# Designing a minibinder against an Ltp-like HTH domain protein

The target is the putative host cell surface-exposed lipoprotein Ltp-like HTH region domain-containing protein from Actinomycetes.

Target sequence: MGRPPPGDVHTLLDDIGAEESEADKVPIEWQNALTKADRYANRQHMSQARLYRQLTSDVGEGFTEEAAQYAIENVNADWNANALVKARNYQERQAMSVDRIYRQLTSEHGEGFTPEQAQYAIDNL

Starting binder sequence: EPEFTEKEYEEFFLKFMTLVFDAENQRDFEKVRKFYERIRDKMPPEFQAIMLDEFEELEEKFEQ

This is the structural model for those sequences.
């Protein structure tokens, strides 16, 4: 029994499993950006757009755009779940109407979730 | 009337969120509280709602 044909998912998984070499190491700045992204996304429930701005801003975390892009692409986050957490807090702690919550979730000057993520949140209050 | 530009409001917000992220003890929390109290009423309403949510959660963690 040989290796699966090149170019399919099983071949990539087999190679990944065999590659615990230093060639797979990620620059420390990119690793640090990902570590911070995880906390912002999963403890503070940020949207992806807010997270990017937080990671790259000189008054925020100050990572390079490359490091922040890596972090965004690799963070294990559920953006729908984040939107729902924020929506429930706005409803329960600030007594917002459902219409106001939707606007707060989607505004560029607010939470910055996508319309789809905000709708998911509203549907699951 | 507004004292700051939209960019300046964004920067105050990002700084606030960094302070919240970095808070590990009561002294850190007091820095967050002082900054929050200085700026909260000056911020646009959408930022105020986020900041209130974050501040109350942090307060529950550190206040007795």
């Amino acid at each position: 029994m040989g290796r699966p044909p090149p170019g399919d998912v099983h071949t990539l998984l087999d190679d990944i499993g065999a590659e615990e070499s230093e060639a797979d190491k990620v620059p420390i700045e990119w690793q640090n950006a990902l570590t911070k992204a995880d906390r912002y996304a999963n403890r503070q429930h940020m949207s992806q757009a807010r997270l990017y701005r937080q990671l790259t801003s000189d008054v925020g975390e100050g990572f390079t755009e490359e490091a922040a892009q890596y972090a965004i692409e690799n963070v294990n986050a559920d953006w729908n779940a984040n939107a729902l957490v924020k929506a429930r807090n706005y409803q329960e702690r600030q007594a917002m109407s459902v219409d106001r919550i939707y606007r707060q979730l989607t505004s560029e000057h607010g939470e910055g979730f996508t319309p789809e993520q905000a709708q998911y949140a509203i549907d699951n209050l | 009337e507004p004292e700051f530009t939209e960019k300046e409001y964004e920067e105050f917000f990002l700084k606030f969120m960094t302070l919240v992220f970095d808070a590990e003890n009561q002294r850190d929390f007091e820095k967050v509280r002082k900054f929050y109290e200085r700026i909260r009423d000056k911020m646009p309403p959408e930022f105020q709602a986020i900041m209130l949510d974050e501040f109350e959660e942090l307060e529950e963690k550190f206040e007795q």

All structures and effects on binding described here are computed predictions, not laboratory measurements.

## The target's R50/R53 patch and E111

Should the binder substitution E10P be a priority to make?

Result: No, predicted binding falls far below that of the starting design, which remains the baseline, the best design so far. Binder E10, in helix 1, forms salt bridges with target R50 and R53, whereas proline makes no lasting contact. Binder I50 gains packing against target R50, but the lost charge pairing and proline's tendency to disrupt helices probably outweigh that.

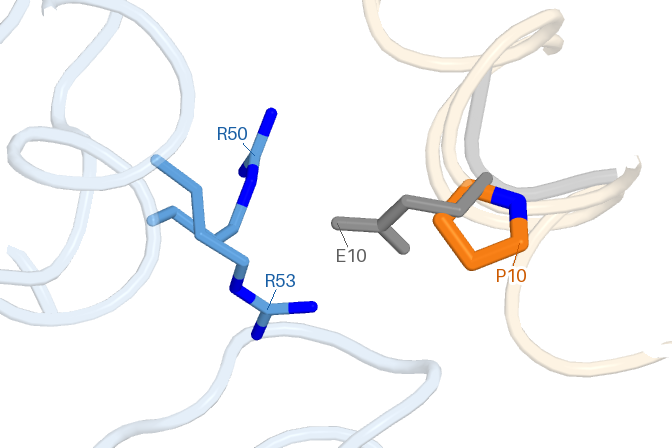
E10P beside target R50 and R53, with the old side chain gray, the new one orange and target residues blue. These views use one predicted model apiece and draw its polar contacts as dashes; the text follows the consensus of the predictions, so the two can differ.

Is the I50K mutant better, worse or tied with the baseline?

Result: A predicted tie, so I50 stays. In binder helix 3, either side chain rests against target loop residues G110 and E111. Lysine adds a salt bridge with E111 but also approaches the positive target K86, so attraction and repulsion may cancel.

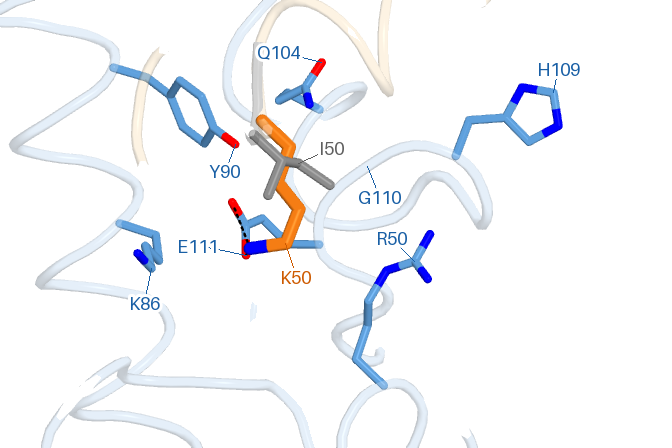
I50K with target residues including K86, G110 and E111.

If the E10A mutant were built, would it beat the baseline?

Result: Probably not; it is predicted to fall short and is dropped. Alanine gives up the salt bridges to target R50 and R53. Because alanine suits a helix, this loss suggests that the glutamate itself matters, and that proline carries an additional backbone penalty.

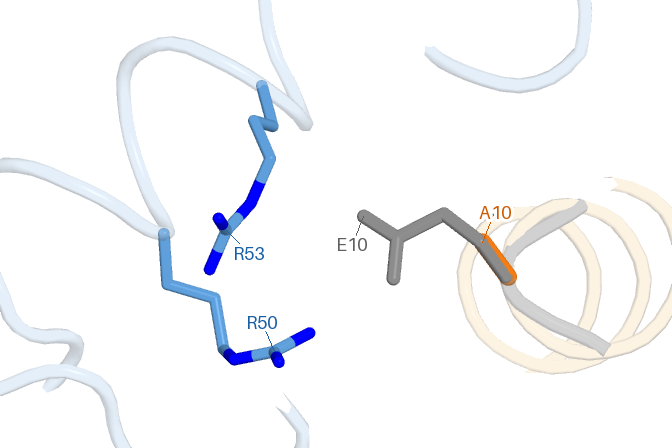
E10A beside target R50 and R53.

## The middle of binder helix 1 and the far end of helix 3

Which is modelled to bind more tightly, M17G/A23E or the baseline?

Result: The baseline, by a wide margin. Binder M17 lies against target M46, while glycine only grazes target Y40, Q44 and Q54. Binder loop position 23 has no stable contact in either form, and binder E10 loses its bridge to target R50. Lost hydrophobic packing and a more flexible helix are plausible causes, although neither substitution is tested alone.

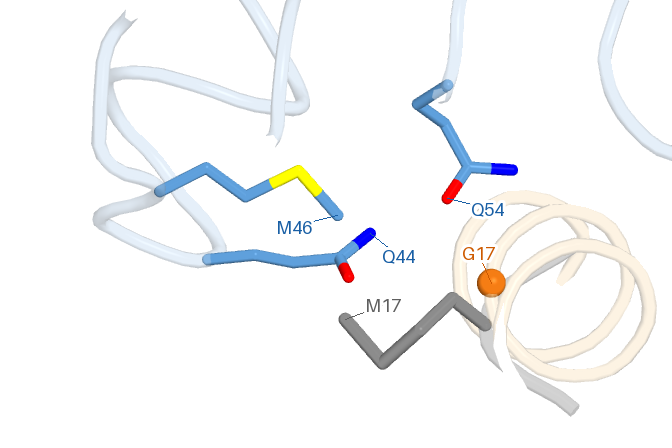
M17G with target Q44, M46 and Q54.

Is E56Q positive, negative or null for predicted affinity?

Result: Null, most likely, and the baseline stands. Binder E56 forms a salt bridge from helix 3 to target R93, which glutamine only brushes. That bridge seems dispensable, perhaps because binder E60 also pairs with the same arginine.

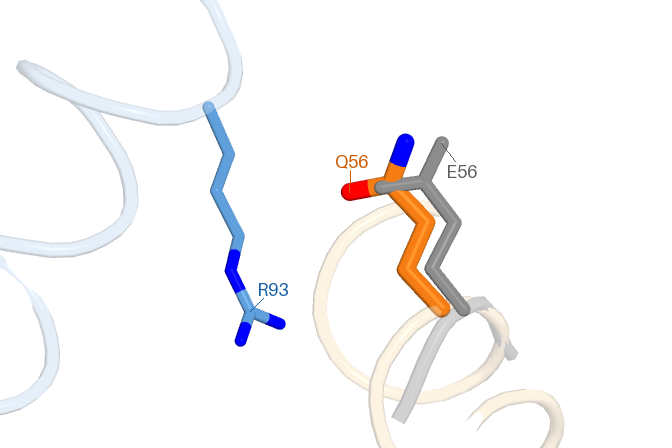
E56Q beside target R93.

What would you expect from E11Y/L14M?

Result: Expect weaker binding, so neither substitution is kept. Binder position 11 leans on target V59 as either glutamate or tyrosine. At binder position 14, methionine retains contact with target R53 and V59 and the backbone hydrogen bond to Q54, but packs against S57 in place of Q54. These modest shifts do not clearly explain the loss.

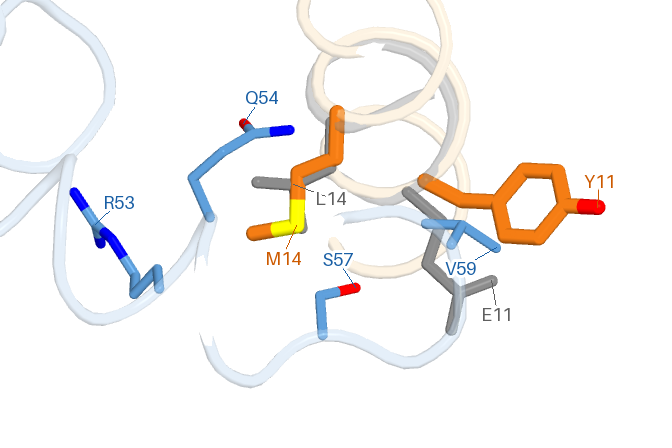
E11Y/L14M with target R53, Q54, S57 and V59.

Does T18K deserve priority when choosing binders to make?

Result: Yes, predicted binding rises, and this mutant becomes the baseline. Binder T18 hydrogen bonds to target Q54. The longer lysine reaches target loop residues G60 and E61 and forms a salt bridge with E61, which apparently outweighs its proximity to the positive target K36. Binder M17 also gains a backbone hydrogen bond to target Q44, and binder E57 a hydrogen bond to target N89.

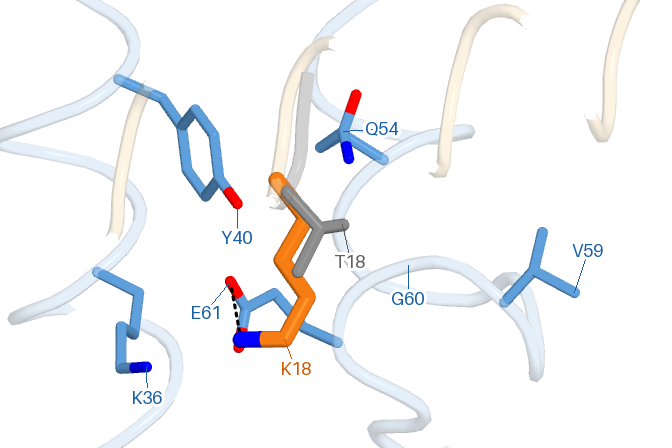
T18K with target residues including K36, Q54, G60 and E61.

How would you tag L52K/E57S: better, worse or tie?

Result: Tie, as computed, and the pair is not carried forward. Lysine at binder position 52 lies against target Q94 as leucine does, plausibly using its hydrocarbon stem. Binder position 57 switches its hydrogen bond from target N89 to R93, while binder E56 loses its bridge to R93. This part of helix 3 seems to accept different polar pairings.

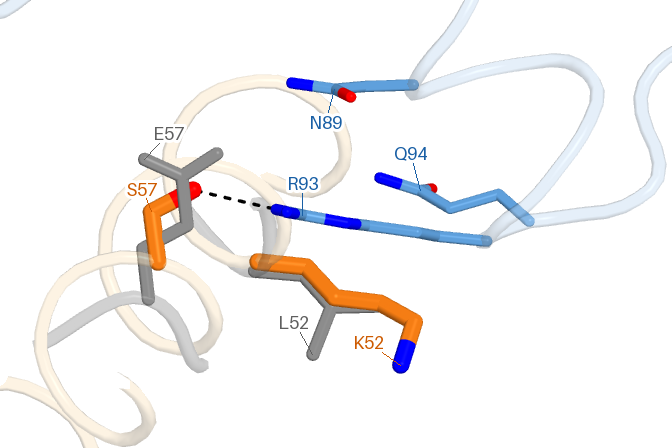
L52K/E57S with target N89, R93 and Q94.

## The target's arginines and its H109 loop

Would an E10P/E60K mutant outperform the baseline?

Result: Probably not; its modelled binding is weaker, so it is set aside. Proline again removes the binder's bridges from position 10 to target R50 and R53. At binder position 60, lysine replaces a salt bridge to target R93 with a like charge nearby. The earlier E10P result makes proline a likely contributor, but the effect of E60K cannot be separated.

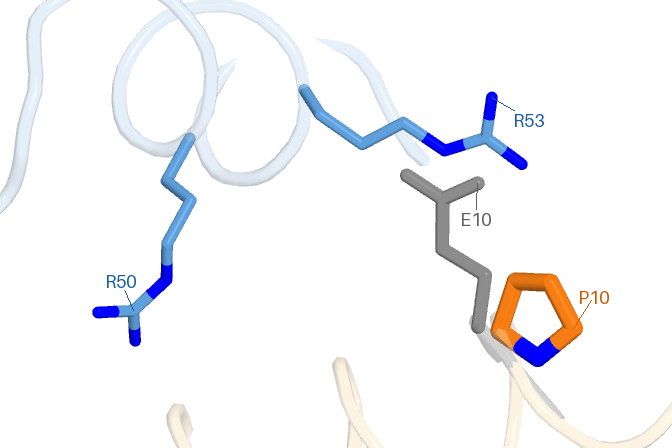
E10P with target R50 and R53.

Between F47S/L52K and the baseline, which has the tighter predicted binding?

Result: Neither; they look equivalent, and the baseline is retained. Binder F47, in helix 3, packs against target R50 and H109. Serine loses that packing, keeps the backbone-to-backbone hydrogen bond with H109 and adds its own bond to that residue's backbone. Binder K52 maintains contact with target Q94, and binder E6 gains a hydrogen bond to target H109.

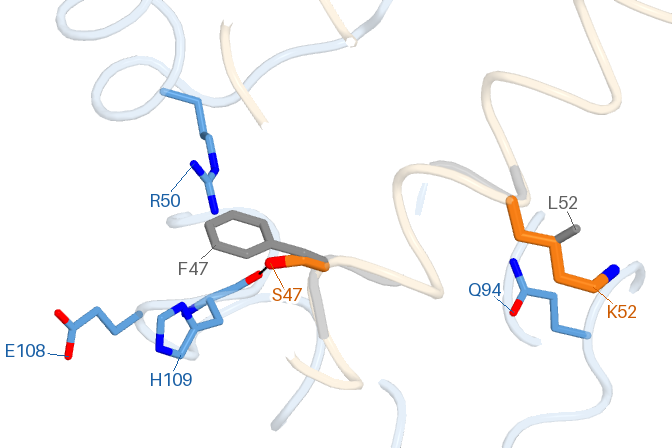
F47S/L52K with target R50, Q94, E108 and H109.

Would you rate E46P as positive, negative or null?

Result: Most likely null for predicted affinity, so E46 remains. Proline keeps the backbone hydrogen bond to target Q104 and the contact with H109, losing the packing against Q104. Binder position 46 lies early in helix 3, and proline is often tolerated near the start of a helix, which may explain the contrast with position 10.

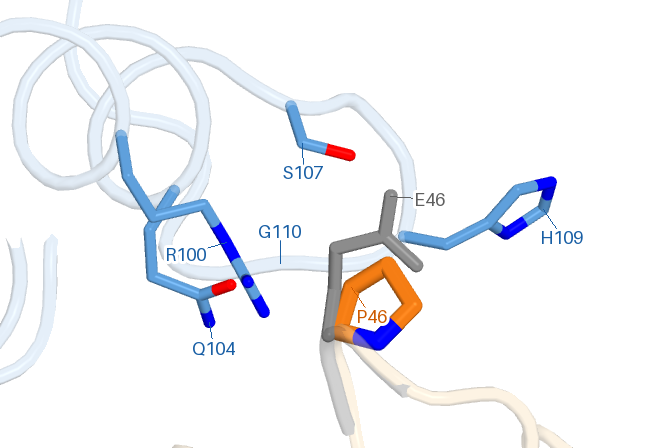
E46P with target residues including Q104, S107 and H109.

## Binder helix 1 along the V59–E61 loop, and helix 3 at N89 and H109

What should happen if K18H is applied to the binder?

Result: Weaker binding is expected, and lysine stays. Histidine still sits against target G60 and E61, hydrogen bonding to E61 and to the backbone of G60. However, the salt bridge disappears, as does the backbone bond from binder M17 to target Q44. A mostly neutral ring seems a poor replacement for a positive charge here.

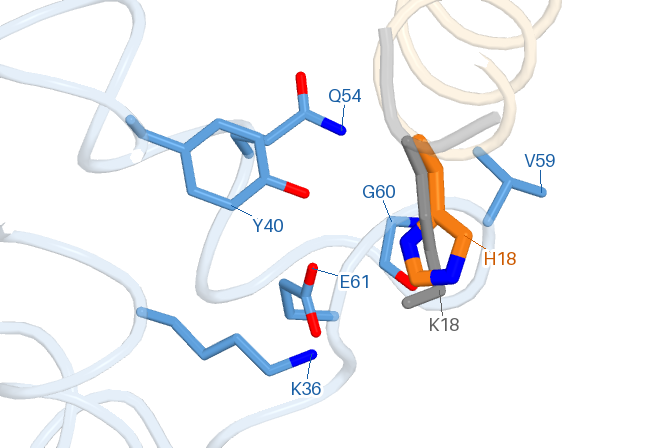
K18H with target residues including K36, G60 and E61.

Should V20L/E57N move up the queue for synthesis?

Result: There is no particular reason; predicted binding is about the same, and the baseline holds. Leucine at binder position 20 settles against target Q44, which valine hardly reaches, but binder M17 loses its backbone bond to that residue. Asparagine at binder position 57 bonds to target R93 instead of N89. The contacts appear to be exchanged without net benefit.

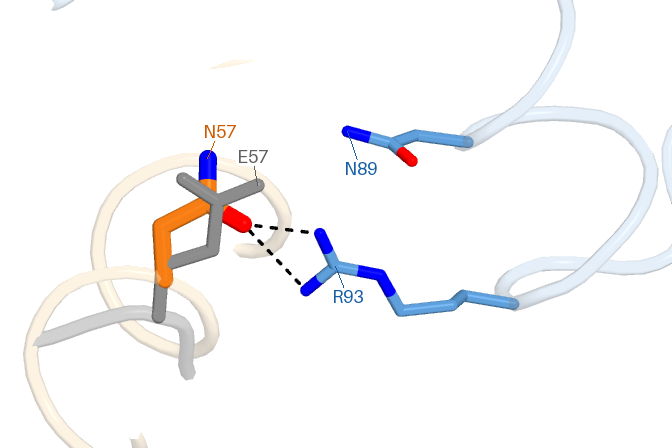
E57N beside target N89 and R93.

Is F47S alone better, worse or a tie?

Result: The prediction is a tie, so F47 is kept. Serine again trades aromatic packing against target R50 and H109 for a hydrogen bond to the H109 backbone, and binder E6 again bonds to H109. With L52K absent, this mutant indicates more directly that the ring is replaceable, possibly because the polar contacts compensate.

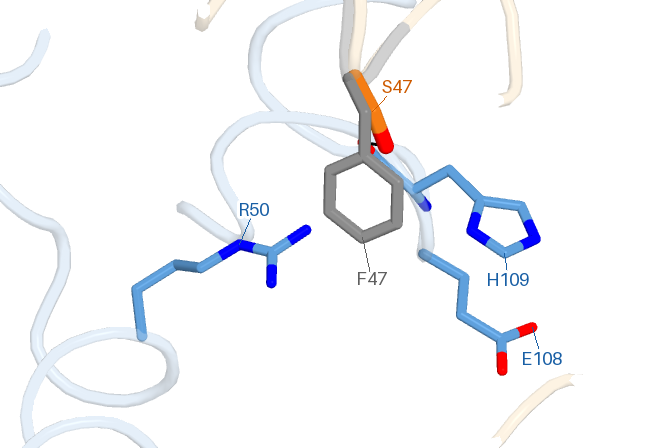
F47S with target R50, E108 and H109.

Assuming K18N were made, would it beat the baseline?

Result: Probably not; it is computed to bind less well and is discarded. Asparagine hydrogen bonds to target Y40, Q54 and the backbone of G60, but offers no salt bridge to E61. The bond from binder M17 to target Q44 and the bridge from binder E56 to target R93 also go. Threonine, histidine and asparagine all make hydrogen bonds here yet trail lysine, which points to charge and reach as the useful properties.

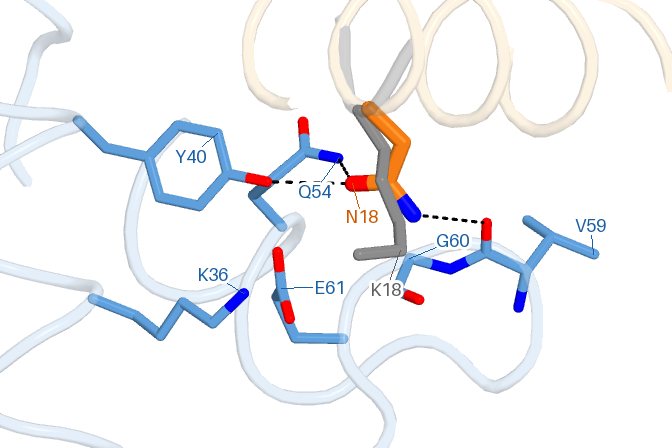
K18N with target residues including Y40, Q54, G60 and E61.

Which is expected to hold the target more tightly, K15W or the baseline?

Result: Neither; the predictions are comparable, and K15 stays. Both lysine and tryptophan at this helix 1 position only skim target V59. The large ring probably adds little because it finds no surface to bury itself against.

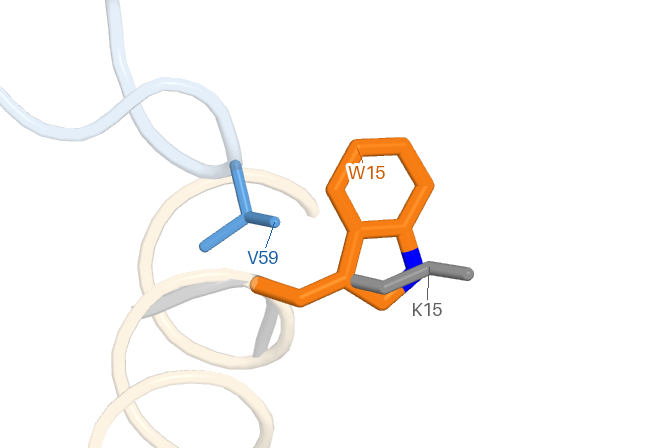
K15W beside target V59.

For predicted affinity, is L14D/F21S positive, negative or null?

Result: Positive, most likely, and the pair joins T18K in the baseline. Aspartate at binder position 14 gives up leucine's packing against target R53, Q54 and V59, keeps the backbone bond to Q54 and gains a hydrogen bond to S57. Serine at binder position 21 still touches target Y40 but lacks phenylalanine's contacts with K36 and R39.

Elsewhere, binder E6 bonds to target H109, binder E10 packs against target R53 and binder V20 against target Q44, while binder E56 loses its bridge to target R93. Smaller polar side chains may let helix 1 sit better on this polar, largely basic surface, but neither substitution can be credited alone.

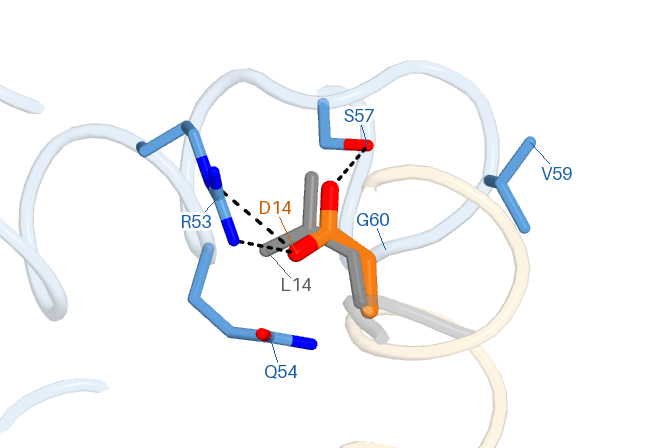
L14D with target R53, Q54, S57, V59 and G60.

What would you expect from E46P on this baseline?

Result: Expect roughly unchanged binding, so it is not adopted. Proline loses the glutamate's hydrogen bond to target S107 but preserves the backbone bond to target Q104 and the packing against H109. As before, the acidic side chain at binder position 46 appears optional.

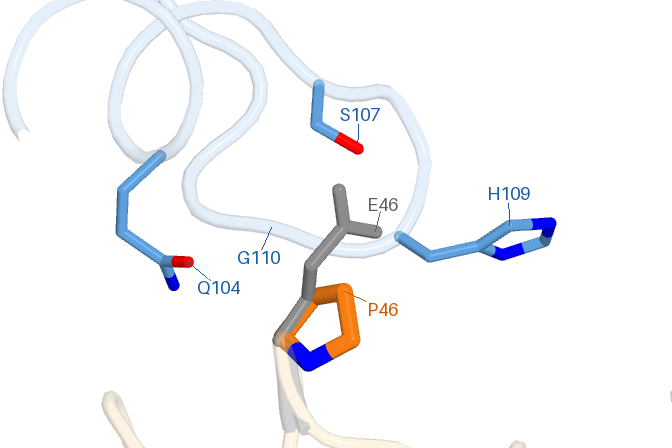
E46P with target Q104, S107, H109 and G110.

## The whole interface

The best design overall is L14D/T18K/F21S. It is predicted to bind far better than the starting design, and its interface is modelled with confidence.

Final binder sequence: EPEFTEKEYEEFFDKFMKLVSDAENQRDFEKVRKFYERIRDKMPPEFQAIMLDEFEELEEKFEQ

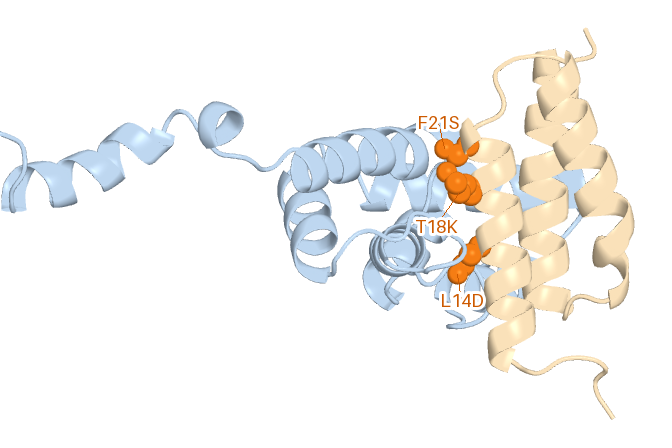
The final complex, with the target pale blue, the binder pale orange and the side chains changed by L14D/T18K/F21S as orange spheres.

## What this target wants from a binder

The predictions are most sensitive to binder helix 1. They favor glutamate at position 10, facing the target's R50/R53 patch and bridging to R53 in the final design, and lysine at position 18, reaching target E61. They also favor aspartate at binder position 14 together with serine at 21, against target S57 and Y40 respectively. Binder M17, which lies against target M46, is worth keeping, though the evidence comes from a double substitution.

Binder helix 3 supplies the other side of the interface, with I50 against target G110 and E111, D53 and E54 paired with target K86, and E60 paired with target R93. None of those acidic residues is tested alone. Binder positions 46, 47, 50, 52, 56 and 57 tolerate the alternatives tried, without predicted gain.

The predictions argue against alanine or proline at binder position 10, neutral hydrogen bonding side chains in place of K18, and the combinations M17G/A23E and E11Y/L14M. Overall, they favor an intact helix 1 whose charges reach their opposite partners on the target.